A minibinder against an Arsenophonus DUF2594 protein

The target was a DUF2594 domain-containing protein from Arsenophonus, possibly a single domain of it. Its site was mostly helical, mixing nonpolar side chains with polar and charged ones.

Target sequence: MTNDCSSRPDTETIATEISCLKTFITYILKALNQADAGRAILNMEKEILAMQDPKQAEVFQRIIEQIKTAYRS

Starting binder, 76 residues: NNLSAEEVLRLIIERIESVAEVAYENGHEELGDQILAIGEKIEKRASSNPEYLKALHEYADEYFSILDVLEIVLKQ

Structure prediction before any mutation:
Amino acid sequence: MTNDCSSRPDTETIATEISCLKTFITYILKALNQADAGRAILNMEKEILAMQDPKQAEVFQRIIEQIKTAYRS
Amino acid sequence: NNLSAEEVLRLIIERIESVAEVAYENGHEELGDQILAIGEKIEKRASSNPEYLKALHEYADEYFSILDVLEIVLKQ
């Protein structure tokens, strides 16, 4: 990870937009009861198994792990 | 396949609008408004900033993936 990525305005804007969407997801998950939140996470993980493109699956997995981390904090 | 940056932009905006519709359908009216506002900001920036459009094209898979996750949680 390099400092150069965080200093570019176009990269910073993309990161901010993605962060807003992750925040929306985390907010929704925290508003659900534990059973419903667990079910949502299981459905996300099931979606990975249906993906045919390994590059897309890798991106999806990374996002799910970030969301799970944010949900626990 | 190789889609142009402009085609990817159109698809991202269409996906955002679709996810906002899911938010409205599931009673998340204010969140639906916020999702649409993000789409408007993306479209405005992409039309006036070629470097932003290039970055958006590069990160397209991440946008589509996070919008898919958002849709899953909105349907709970």

The binder lay against the site with its second and third helices. All structures and outcomes here were computed, and none was measured experimentally. Each trial altered the baseline, the best design so far, and substitutions were carried forward only where stated.

The first trial, I66->V, shortened a third-helix residue that touched target L21, K22, I25 and I63. Compared with the baseline, the variant gained predicted affinity, and it was kept. Valine gave up target I25, while binder L67 and L70 reached target L21 and F24, respectively. The smaller side chain probably let the helix settle closer.

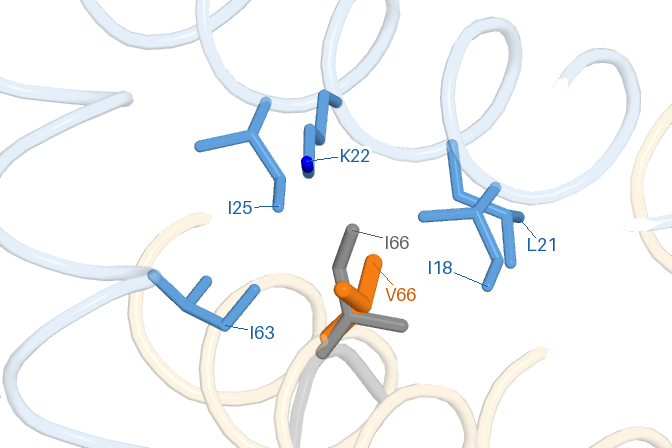
I66->V near target L21, K22, I25 and I63, with the old side chain gray, the new one orange and target residues blue. Each close-up shows one of several predicted models, with close polar atoms joined by dashes; the text counts only contacts that most of the models share.

L53->M changed a third-helix residue with no lasting target contact. Modelled engagement was essentially unchanged. Methionine also stayed clear of the target, which likely explained the indifference.

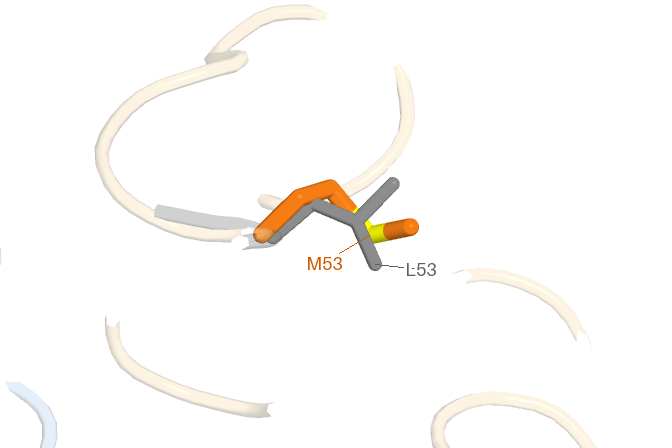
L53->M, with no target residue near enough to draw.

In E62->Q + V66->F, the third-helix glutamate had touched target I18 and V59 and formed a salt bridge with R62, while the valine met target L21, K22 and I63. The pair appeared to impair predicted binding. The bridge vanished, phenylalanine added target I18, and binder contacts with target T13 lapsed. Lost charge, added bulk or both could have been responsible.

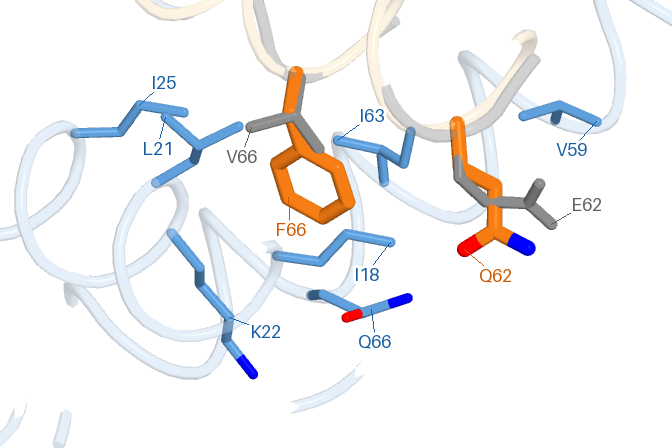
E62->Q + V66->F near target I18, L21, K22, V59 and I63.

V69->L lengthened a third-helix residue resting on target I25, M44 and F60. It helped predicted binding and was retained. Leucine exchanged target I25 for I63 and I64, and binder V73 gained target M44. The longer side chain seemed to fill this nonpolar patch better.

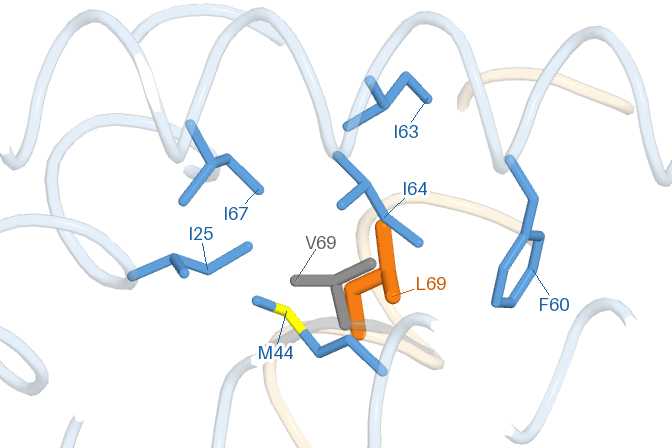
V69->L among target I25, M44, F60, I63 and I64.

L31->V shortened a second-helix residue touching target F24 and I28. The modelled variant seemed no different as a binder. Valine held only target F24, but binder H28 picked up target I28, perhaps compensating.

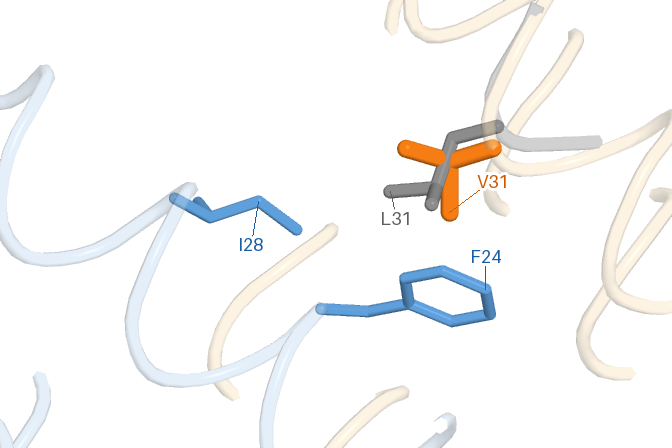
L31->V beside target F24 and I28.

Y59->L + L70->F replaced a third-helix tyrosine lying against target T11 and I14 and a leucine against target F24 and I25. The predicted grip was looser than the baseline's. Binder L59 lost target T11, and F70 spread onto target L21 and I28, while binder I35 and I38 left target F24. The new ring may have displaced the second helix, although neither substitution was tested alone.

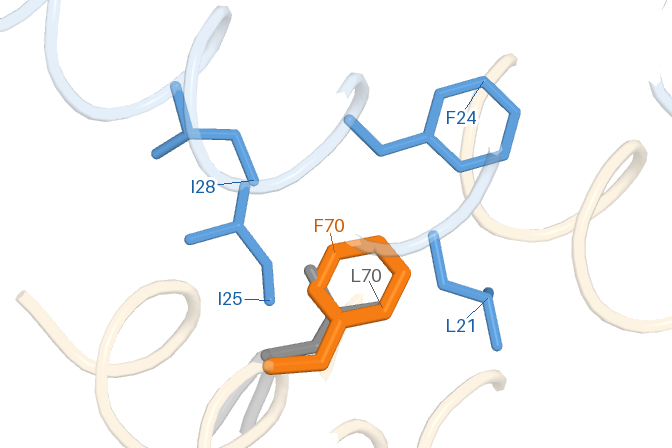
L70->F beside target L21, F24, I25 and I28.

L69->K replaced the leucine lying among target M44, F60, I63 and I64. Predicted affinity fell far below the baseline's. Lysine kept those neighbors and added target I67, while binder D68 left target F60 and approached the like-charged target E47. Burying a charge among nonpolar groups probably outweighed any extra contact.

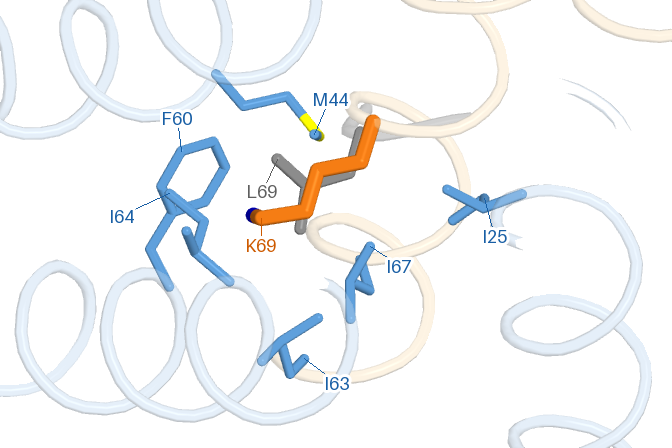
L69->K among target M44, F60, I63, I64 and I67.

V66->M lengthened the side chain facing target L21, K22 and I63. Computed engagement waned sharply. Methionine also reached target I18 and F60, but binder E62 lost its salt bridge and binder D68 neared target E47. As valine had also outdone isoleucine, extra length here plausibly pushed the helix out of position.

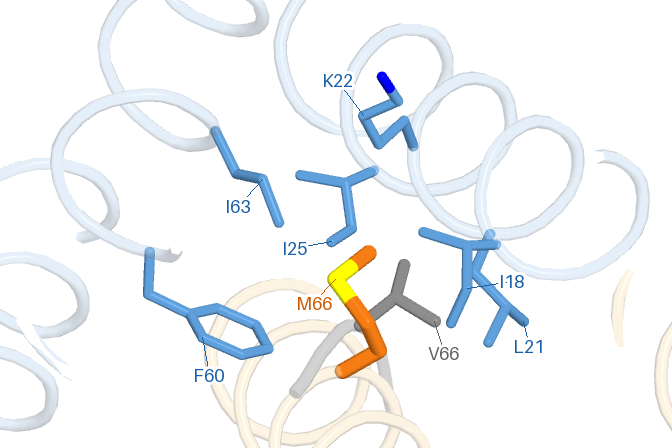
V66->M near target I18, L21, K22, F60 and I63.

E62->G removed the side chain that touched target I18 and paired with target R62. In the model, this appeared to impair binding. Glycine merely grazed target I18. The missing salt bridge was a likely cause, perhaps compounded by glycine's low helix propensity.

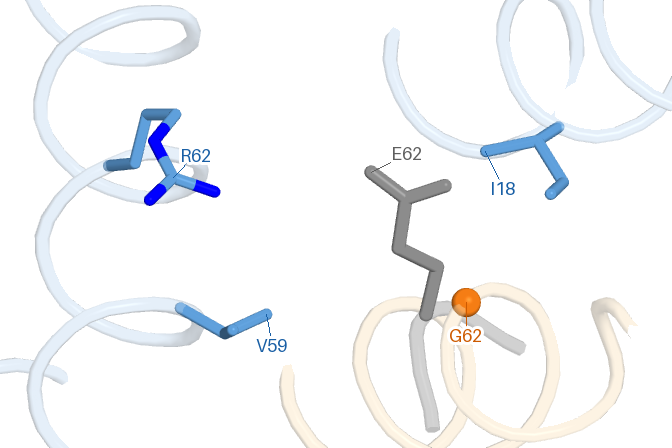
E62->G near target I18, V59 and R62.

H28->Y altered a binder loop residue that had no consistent contact with the target. It helped predicted binding and joined the baseline. Tyrosine lay against target I28, its larger ring presumably extending the cover over this nonpolar surface.

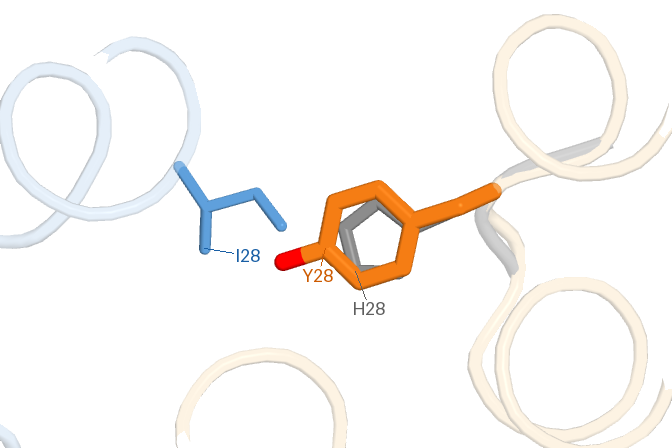
H28->Y beside target I28.

L69->V restored the starting residue where leucine touched target M44, F60, I63 and I64. The modelled variant was a weaker binder. Valine returned to target I25 and abandoned I63 and I64, and binder V73 lost target M44, supporting the idea that leucine's reach mattered.

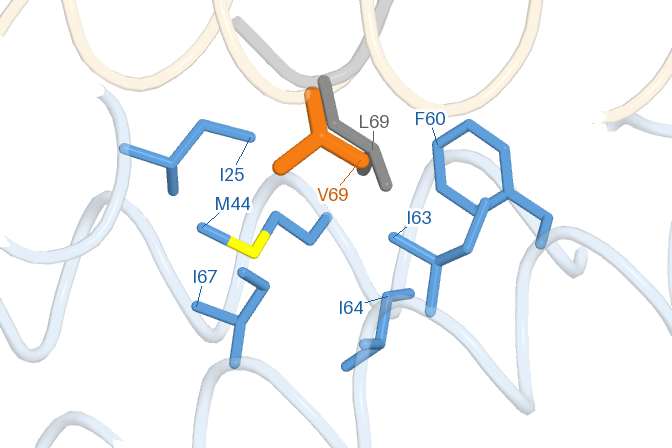
L69->V among target I25, M44, F60, I63 and I64.

E58->A + L67->K changed a third-helix glutamate without stable target contact and a leucine touching target L21. The predicted grip loosened greatly, and no reliable bound arrangement emerged. Placing a charge against target L21 was a plausible cause, but the substitutions were not separated.

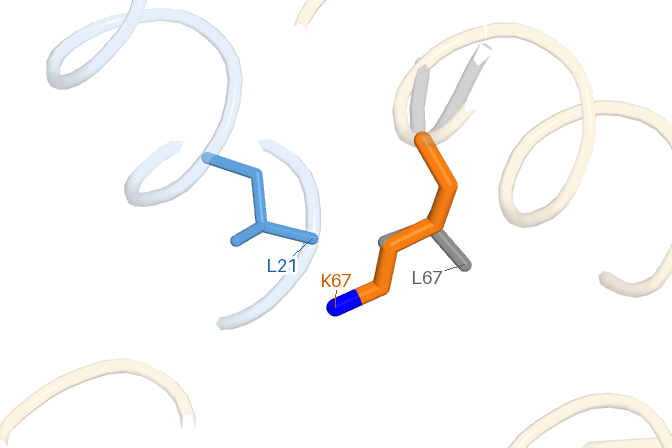
L67->K beside target L21.

I72->Y replaced a residue late in the third helix that met target N43, M44 and E47. Relative to the baseline, the variant lost predicted affinity. Tyrosine reached target A40 and hydrogen-bonded to target N43, but binder D68, V73 and Q76 lost contact with target F60, M44 and A40, respectively. Accommodating the ring apparently cost more than the bond returned.

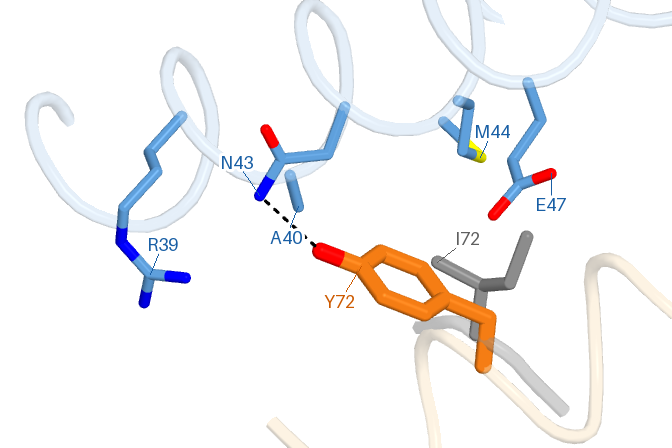
I72->Y near target A40, N43, M44 and E47.

V73->W enlarged a third-helix residue surrounded by target I25, I28, L29 and M44. Computed engagement dropped steeply, and the binder could not be placed with confidence. Tryptophan was probably too large for the space.

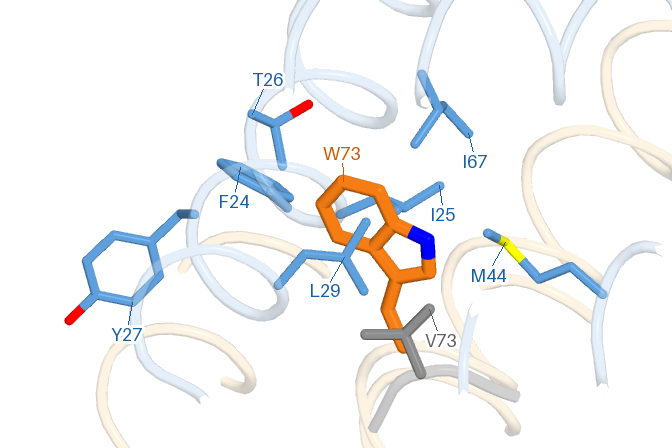
V73->W laid onto the earlier design's pose, near target I25, L29 and M44.

I72->E exchanged the isoleucine beside target N43, M44 and E47 for an acid. It appeared to impair modelled binding severely. The isoleucine's packing disappeared, and the carboxylate sat near target E47, suggesting repulsion on top of lost nonpolar contact.

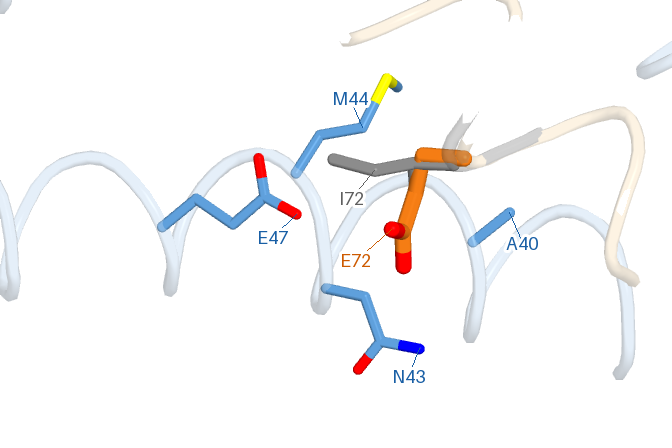
I72->E near target N43, M44 and E47.

R45->Q changed a second-helix arginine that touched target T13. It made no appreciable difference to predicted binding. Glutamine found no stable partner, so that contact seemed dispensable.

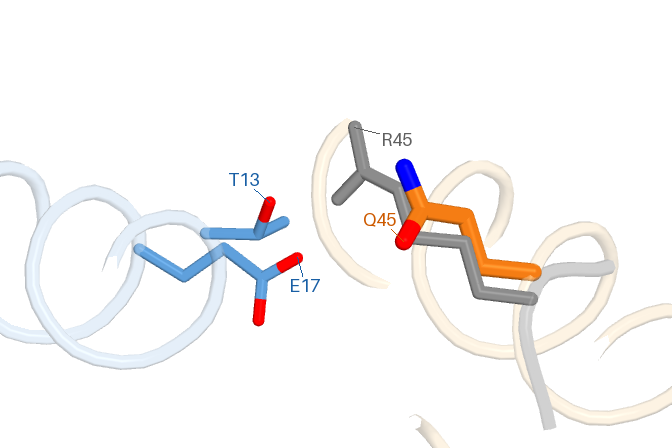
R45->Q near target T13 and E17.

I35->H replaced a second-helix residue resting on target F24. Modelled in the complex, the variant seemed a weaker binder. Histidine still met that ring, but binder L31, Q34 and I38 lost target I28, F24 and L21, respectively. The flat, more polar side chain likely unsettled the surrounding packing.

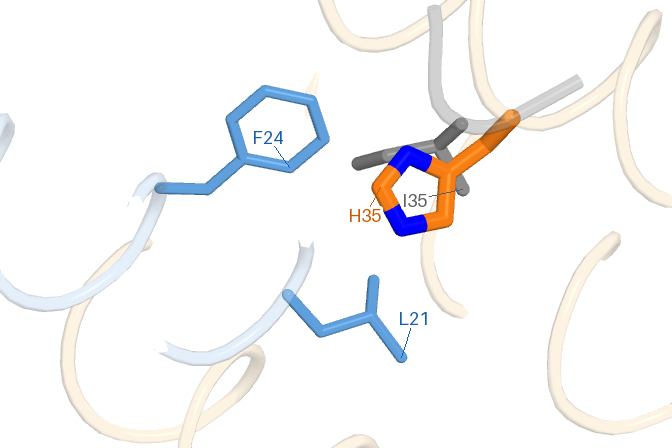
I35->H beside target L21 and F24.

L56->I + S65->A altered third-helix residues touching target I14 and F60, respectively. The predicted grip tightened, and both were kept. Each retained its partner, while binder I42 gained target E17 and binder Y63 lost target L21. These shifts did not clearly explain the gain. Alanine may have suited the helix and the neighboring ring better than serine, but neither substitution could be credited alone.

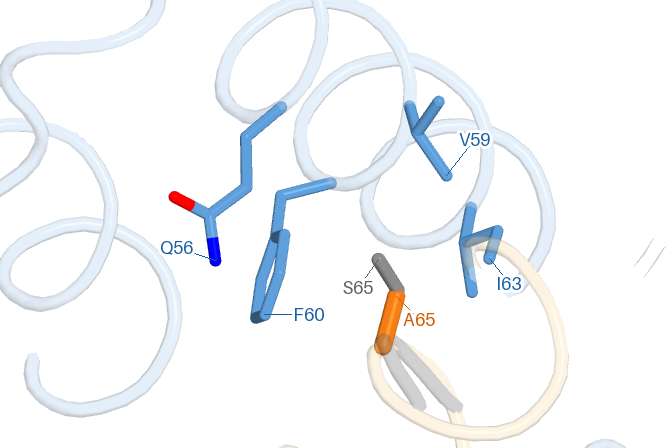
S65->A near target V59, F60 and I63.

The best design carried H28->Y + L56->I + S65->A + I66->V + V69->L. It was predicted to bind far better than the start, with a confidently modelled interface.

Final sequence: NNLSAEEVLRLIIERIESVAEVAYENGYEELGDQILAIGEKIEKRASSNPEYLKAIHEYADEYFAVLDLLEIVLKQ

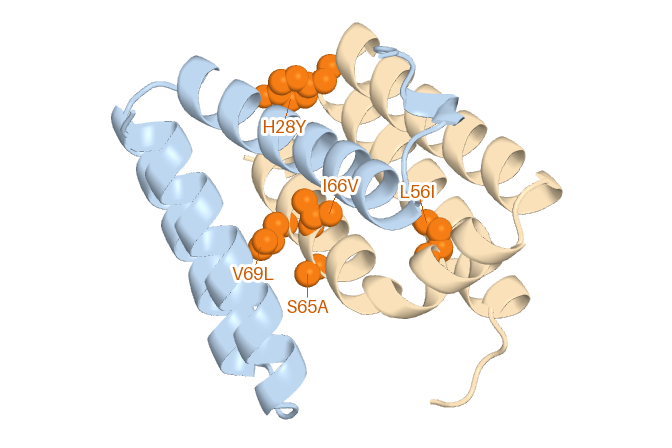
The final complex, with the target pale blue, the binder pale orange and side chains differing from the start as orange spheres.

Overall, the predictions favored a third helix with closely sized aliphatic side chains: valine at binder position 66 against target L21 and K22, leucine at 69 against target M44, F60, I63 and I64, isoleucine at 72 beside target M44, and valine at 73 among target I25, I28 and L29. Binder I35 on target F24 and Y28 on target I28 extended this nonpolar face. Among polar contacts, they favored binder E62 paired with target R62. Binder Y52 and Y63 hydrogen-bonded to target E17, although neither was varied, while binder positions 31, 45 and 53 tolerated the substitutions tried. The predictions disfavored longer or bulkier side chains at 66, 72 and 73, histidine at 35, lysine in the nonpolar patch at 69, and an acid at 72 next to target E47.